# Nanobody mutants at the interface with prefoldin subunit 1

The target is prefoldin subunit 1 from a CUG-clade yeast.

Target sequence: MSMNPEALQKLLIEMDNQLNVSRAELSMCNLQLDRVNTNLNLIHLTTKSLNKLCNTKDNEAVWQGIGKAFVKNDVNSYLKEMSQDEKEFSESKENLNKKKNYLETTLDKTLENMTQIVGNVKK

Starting nanobody (VHH), numbered sequentially along the chain: EVQLVESGGGVVQPGGSLRLSCAASGFTLGDHVMYWYRQAAGIERELIASITRRGYTSYVDSVKGRFTISRDNSENTMYLQMNSLRAEDTGLYYCAKLISNDFSVLDQLLTGDFVWGQGTLVTVSS

Co-folded model of the target and the binder:
Amino acid sequence: MSMNPEALQKLLIEMDNQLNVSRAELSMCNLQLDRVNTNLNLIHLTTKSLNKLCNTKDNEAVWQGIGKAFVKNDVNSYLKEMSQDEKEFSESKENLNKKKNYLETTLDKTLENMTQIVGNVKK
Amino acid sequence: EVQLVESGGGVVQPGGSLRLSCAASGFTLGDHVMYWYRQAAGIERELIASITRRGYTSYVDSVKGRFTISRDNSENTMYLQMNSLRAEDTGLYYCAKLISNDFSVLDQLLTGDFVWGQGTLVTVSS
Repeated sequence: MSMNPEALQKLLIEMDNQLNVSRAELSMCNLQLDRVNTNLNLIHLTTKSLNKLCNTKDNEAVWQGIGKAFVKNDVNSYLKEMSQDEKEFSESKENLNKKKNYLETTLDKTLENMTQIVGNVKK
Repeated sequence: EVQLVESGGGVVQPGGSLRLSCAASGFTLGDHVMYWYRQAAGIERELIASITRRGYTSYVDSVKGRFTISRDNSENTMYLQMNSLRAEDTGLYYCAKLISNDFSVLDQLLTGDFVWGQGTLVTVSS
């Protein structure tokens, strides 16, 4: 019923490798979530300011930041672009949260299994 | 400055219960995988239980169903509730923290390179 020592050692090393890979993936996933959340916050604030400060009925001209430059746009086109960007970032956030949950669950289960093996065998 | 202090050990009769505490300082206990170990006289320290950052618990077969890990993050303290105690549960009980979440868990488990507390003695005798 029990594994031979070499097979058990290989299994433990594989679990440790799985832990290392999952930790690296989770770290990257959290960085991506931070970036997505920052962009969503910016979109929300910008949308709120445009609706408050601009005449959307007259489709007022505004300057849109595109990184290192600004371009002239009308406010309703700007709002439409931000709405599309919000949708894309929200979908990315949802997918990243699913991946995060999967990675965290994988980490916990692998650690649980490794702890069982080491604790019961090392005695 | 990173420190673990166990308490709650004592003498109990077989079938009795004890609750051990592990107070942590210098770090946030809930951000780390934490372990309970015990050591009977003349024997190496034995891993008996763990709790992950998300609160998943694991127990070795000899204590499963009798011992329960818990923690209170507001008090930065981990607990071990020990029920149905037996003579073979007698020993010095330690809490332990991985030195780093970034290092190999397997290497730390195999070498015993943890941050350790000083231990609390549990004696089960009739």

All structures and effects on binding are computed estimates that have not been tested experimentally.

## CDR3 near target Lys122 and Arg23

According to the structural model, L109W decreases binding relative to the starting design, which remains the current lead. Binder Leu109 rests against target Met114 and Val118, and its backbone hydrogen-bonds to Lys122. The mutant cannot be placed reliably, but the indole may be too bulky for this site.

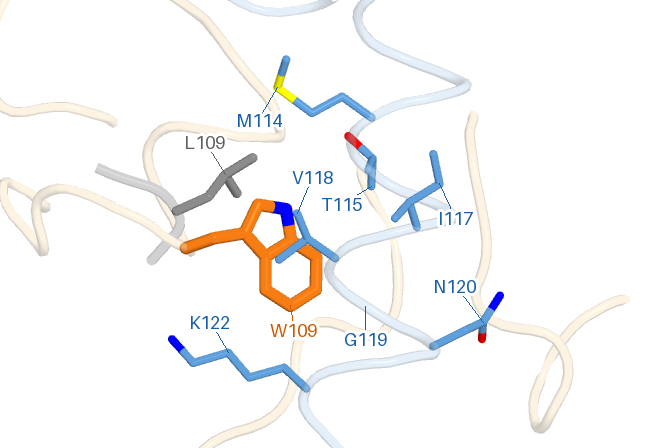
L109W overlaid on the earlier pose, with the old side chain in gray, the new one in orange and target residues, including Met114, Val118 and Lys122, in blue. These views use one predicted model apiece and draw its polar contacts as dashes; the text counts only contacts that most of the models share.

T111I probably impairs binding, judging by the prediction, and is dropped. Binder Thr111 only grazes target Lys122, and the isoleucine mutant has no dependable pose, so the contacts do not explain the loss.

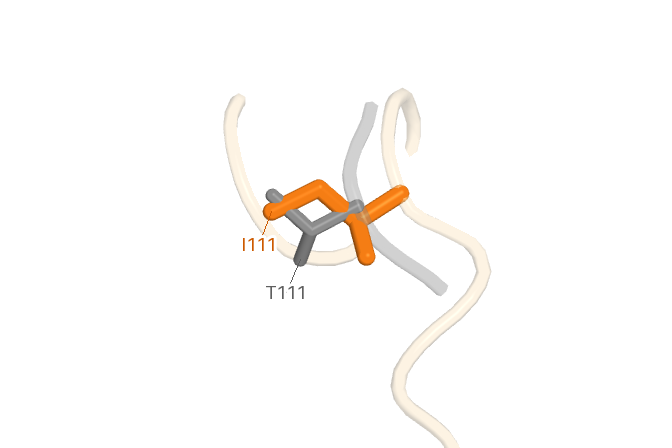
T111I, with no target residue close enough to be drawn.

The N101E mutant has higher predicted affinity and becomes the current lead. Binder residue 101 hydrogen-bonds to target Arg23 through its backbone both before and after. A negative charge may suit the neighboring arginine, although no salt bridge is seen. Elsewhere, binder Tyr35 gains contact with target Thr115, while binder Thr52, Phe103 and Leu109 lose their respective contacts with target Leu111, Arg23 and Lys122.

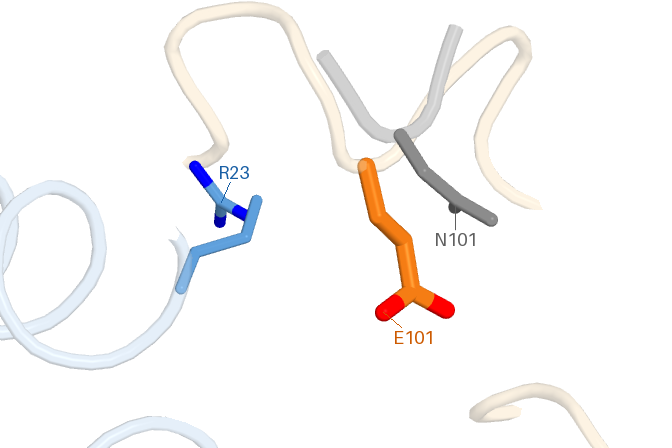
N101E beside target Arg23.

## Binder position 105 and other loop contacts

Modeled in complex with the target, the Y56D/V105L mutant appears to bind far more weakly and is discarded. In the current lead, CDR2 Tyr56 lies against target Asp108 and Lys109, while CDR3 Val105 touches target Leu19 and Met114 and makes a backbone hydrogen bond to Asp16. The mutant's pose is uncertain. Aspartate could repel target Asp108, or leucine could fit poorly, but the effects cannot be separated.

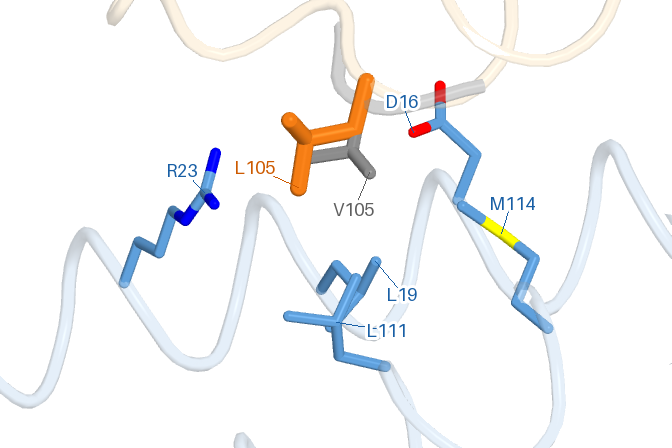
V105L among target Asp16, Leu19, Leu111 and Met114.

The model indicates that V105L with L110D greatly decreases binding, so neither is kept. Binder Leu110 originally makes a backbone hydrogen bond to target Lys122, and no trustworthy pose shows what replaces it. Both double mutants share V105L, which casts suspicion on leucine, yet each also adds an aspartate that could be responsible.

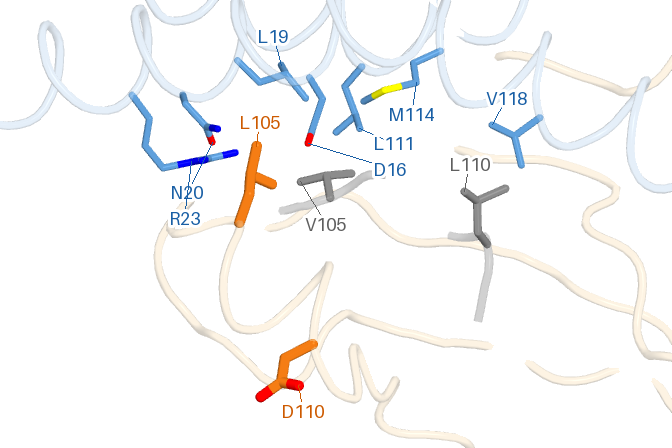
V105L and L110D overlaid on the earlier pose, with target Asp16, Leu19, Met114 and Val118.

Y56G with V105I is predicted to improve binding, and both enter the current lead. Binder Gly56 gives up the tyrosine's packing and merely brushes target Glu112. Binder Ile105 retains target Asp16 and Leu19 as partners and exchanges Met114 for Leu111. Binder Ser50 now packs against and hydrogen-bonds to target Thr115, which binder Tyr35 releases, and framework Leu47 reaches target Val118. Isoleucine keeps valine's β-branch while adding a carbon, which may suit this nonpolar patch, but neither mutation can be credited alone.

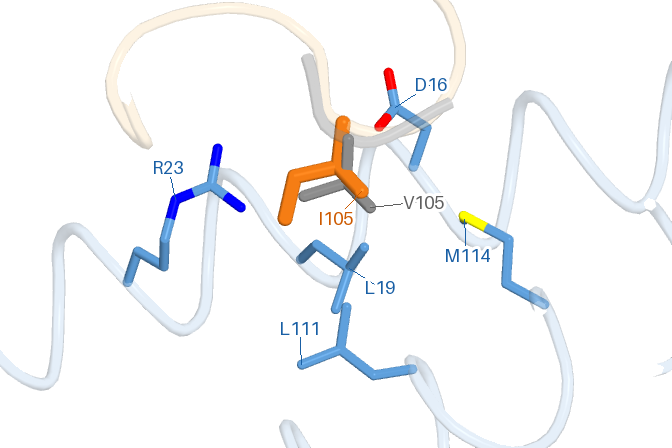
V105I among target Asp16, Leu19, Leu111 and Met114.

## The CDR3 periphery

The F114L mutant has higher computed affinity and becomes the current lead. Neither side chain at binder position 114 touches the target consistently. Binder Leu110 takes over from Leu109 against target Val118, and framework Asp61 loses a hydrogen bond to target Asn120. The benefit may be indirect, arising from how CDR3 settles.

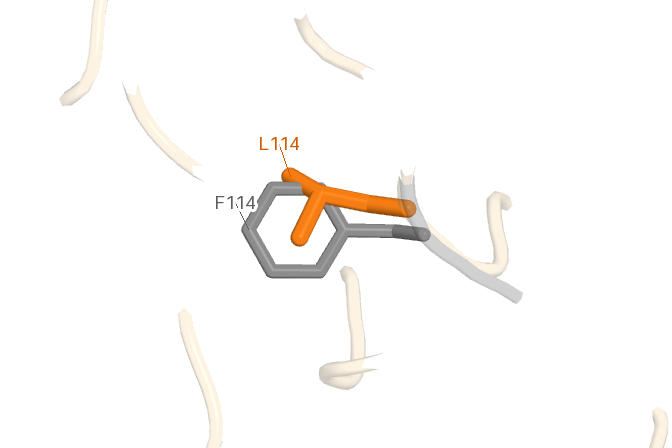
F114L, with no target residue within drawing range.

In the modeled complex, the T111N mutant seems no different as a binder and is not retained. Neither polar side chain has a lasting contact with the target, consistent with the neutral result.

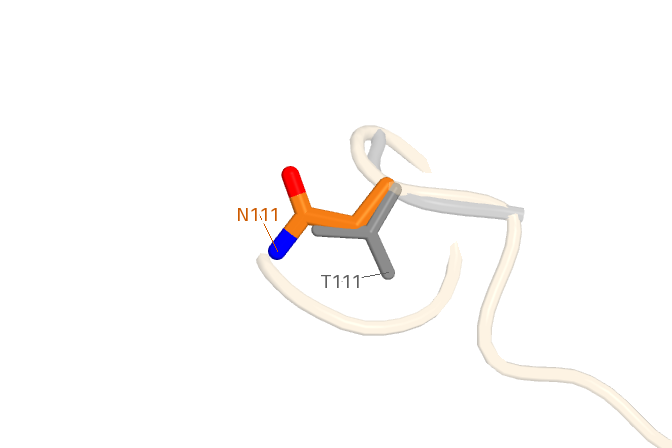
T111N, with no target residue near enough to show.

## The surface around target Asp16

According to the model, S104L decreases binding, and serine is kept. Binder Ser104 hydrogen-bonds to target Asp16, whereas leucine scarcely reaches it. The likely cost is replacing a hydroxyl donor with a hydrocarbon beside a carboxylate.

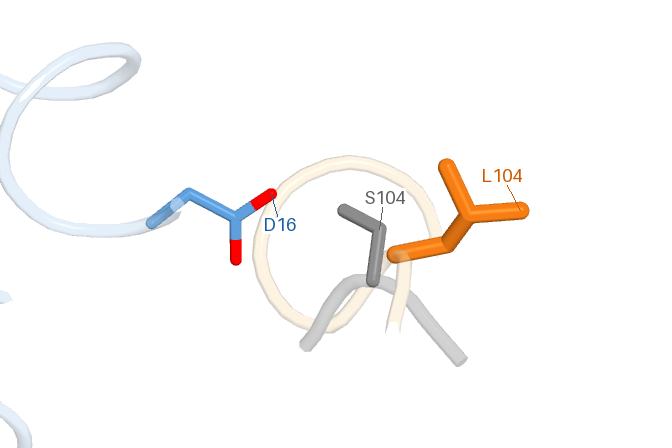
S104L beside target Asp16.

L106N is expected to impair binding severely and is rejected. Binder Leu106 nestles against target Leu12, Ile13, Asp16 and Met114, with a backbone hydrogen bond to Asp16. Asparagine still touches target Leu12 and hydrogen-bonds to Asp16, but loses Ile13 and Met114. The pose also shifts, and binder Ile105 leaves target Leu111. A polar amide apparently cannot replace leucine's hydrophobic packing.

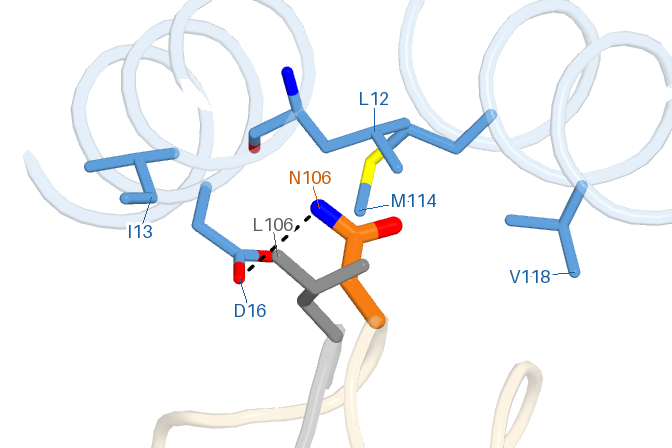
L106N among target Leu12, Ile13, Asp16 and Met114.

## The helix around target Thr115

The S58Y mutant has much lower predicted affinity than the current lead and is set aside. CDR2 Ser58 sits against target Glu112 and Thr115 and hydrogen-bonds to the Glu112 backbone. Tyrosine instead lies along target Thr115 and Gln116 and bonds to Asn120. Binder Ser50 loses target Thr115, and binder Leu47 loses target Val118. Although binder Tyr35, Arg54 and Leu110 gain contacts, the ring seems to disrupt a close fit that the small serines allow.

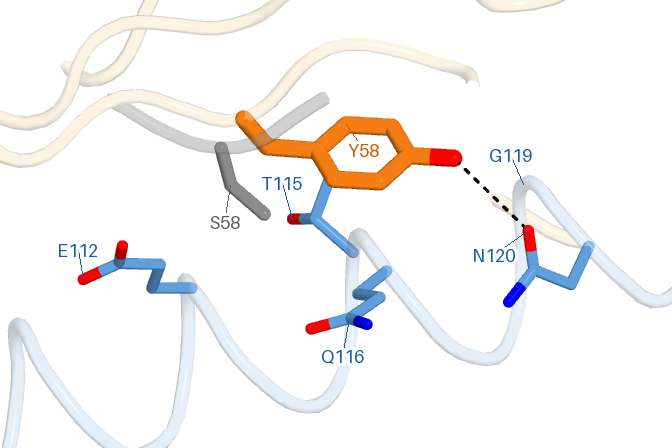
S58Y alongside target Glu112, Thr115, Gln116 and Asn120.

When modeled with the target, the L109T mutant looks like a far weaker binder, so leucine stays. Binder Leu109 contacts target Met114 in the current lead, and the mutant has no well-defined placement. Since tryptophan also fares poorly here, the site may need a medium-sized aliphatic side chain.

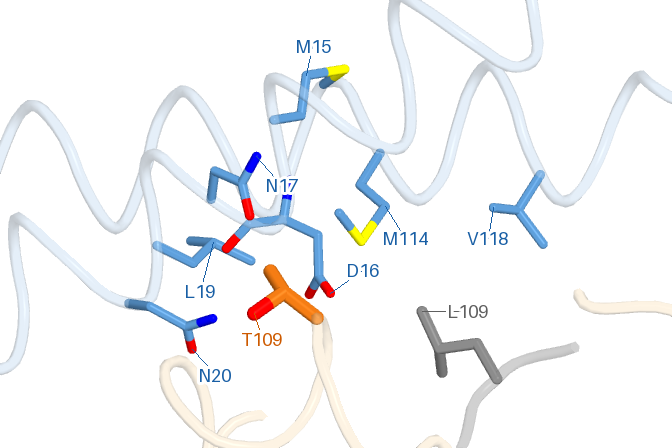
L109T overlaid on the earlier pose, with target residues including Asp16, Leu19, Met114 and Val118.

In the structural model, Y35F with R53N decreases binding, and the pair is dropped. CDR1 Tyr35 only skims target Leu111 and Thr115, while phenylalanine packs against Thr115. CDR2 residue 53 remains in marginal contact with target Asp108 but loses its complementary charge. Binder Ser58 loses its packing with target Thr115, binder Tyr59 loses its backbone bond to target Gln116, and binder Ile105 moves from target Leu111 to Met114. These changes may outweigh the new packing, and either mutation could be the cause.

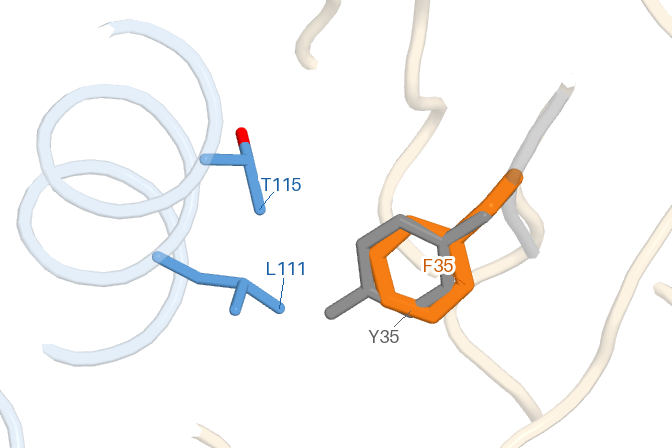
Y35F beside target Leu111 and Thr115.

## The middle of CDR3

D102Y with I105V probably makes no difference to predicted binding, and the current lead stands. Binder Asp102 has slight contact with target Arg23, and tyrosine finds no stable partner. Binder Val105 keeps the isoleucine's contacts and adds target Met114, while binder Arg54 gains a bond to the backbone of target Asn101. Either β-branched residue seems acceptable, though the two mutations could offset each other.

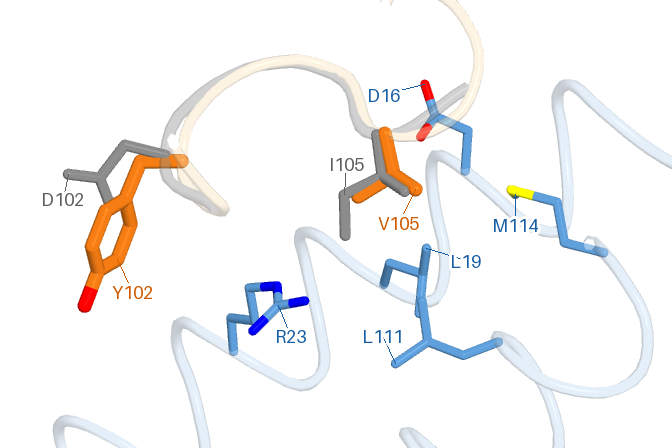
D102Y and I105V with target Asp16, Leu19, Arg23, Leu111 and Met114.

The L106D mutant has far lower predicted affinity and is discarded. No reliable pose emerges, but aspartate would put a charge against target Leu12, Ile13 and Met114, next to the like-charged Asp16. As with asparagine, lost hydrophobic packing is a plausible cause.

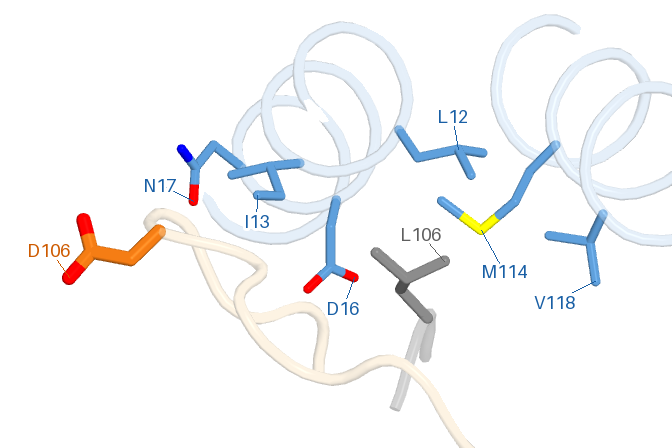
L106D overlaid on the earlier pose, with target Leu12, Ile13, Asp16 and Met114.

The modeled D107Q mutant seems to bind about as well as the current lead and is not adopted. Binder residue 107 has no persistent target contact with or without its charge.

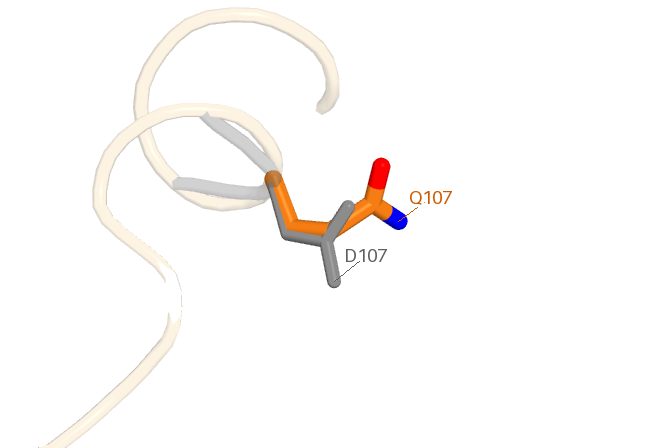
D107Q, with no target residue close enough to appear.

According to the model, D102G leaves binding essentially unaffected, and aspartate is retained. Both residues make only glancing contact with target Arg23. Binder Glu101 gains packing against that arginine without evident benefit.

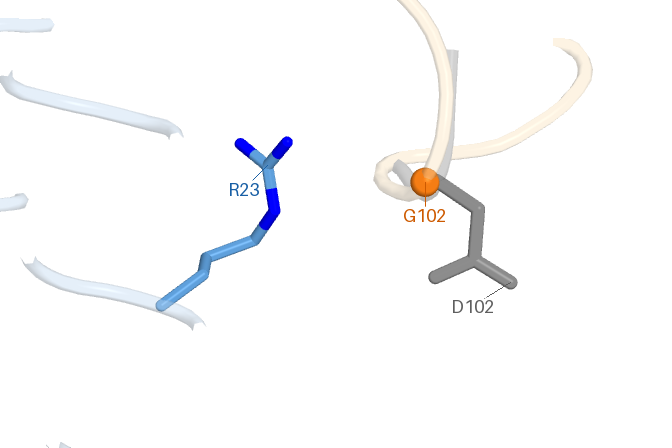
D102G beside target Arg23.

## The interface as a whole

The best design carries Y56G, N101E, V105I and F114L. Its predicted binding is far better than that of the starting nanobody, and its interface is modeled with moderate confidence.

Final sequence: EVQLVESGGGVVQPGGSLRLSCAASGFTLGDHVMYWYRQAAGIERELIASITRRGGTSYVDSVKGRFTISRDNSENTMYLQMNSLRAEDTGLYYCAKLISEDFSILDQLLTGDLVWGQGTLVTVSS

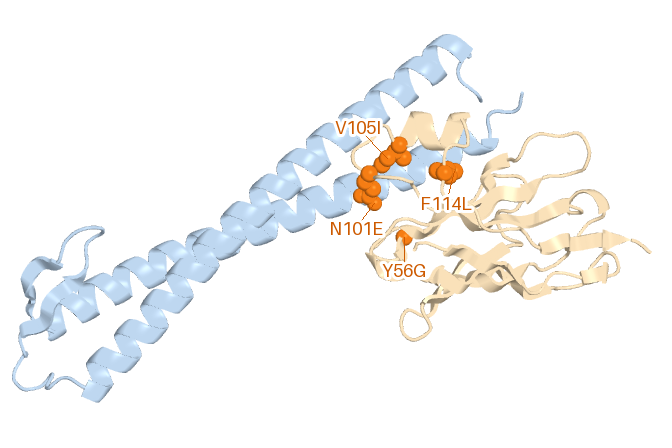
The final complex, with the target in pale blue, the binder in pale orange and side chains that differ from the start as orange spheres.

The predictions favor aliphatic CDR3 side chains against the nonpolar surface formed by target Leu12, Ile13, Leu19, Leu111, Met114 and Val118. This means leucine at binder positions 106 and 109 and isoleucine or perhaps valine at 105, supported by Leu110. At the polar edge, they favor binder Ser104 as a donor to target Asp16 and binder Glu101 near target Arg23. Away from direct contact, leucine is preferred to phenylalanine at binder position 114, while positions 102 and 107 appear tolerant.

In CDR2, the favored arrangement places small hydroxyl residues, Ser50 and Ser58, close to target Thr115, and binder Arg54 in salt bridges with target Glu104 and Asp108. Of these three, only Ser58 is tested by mutation. Binder position 56 appears not to need an aromatic ring.

The predictions argue against large rings at binder positions 58 and 109, polar or acidic replacements for Leu106, threonine at 109, leucine at 104 and isoleucine at 111. Leucine at 105, aspartate at 56 or 110, and Y35F with R53N also warrant caution, although that evidence comes only from double mutants.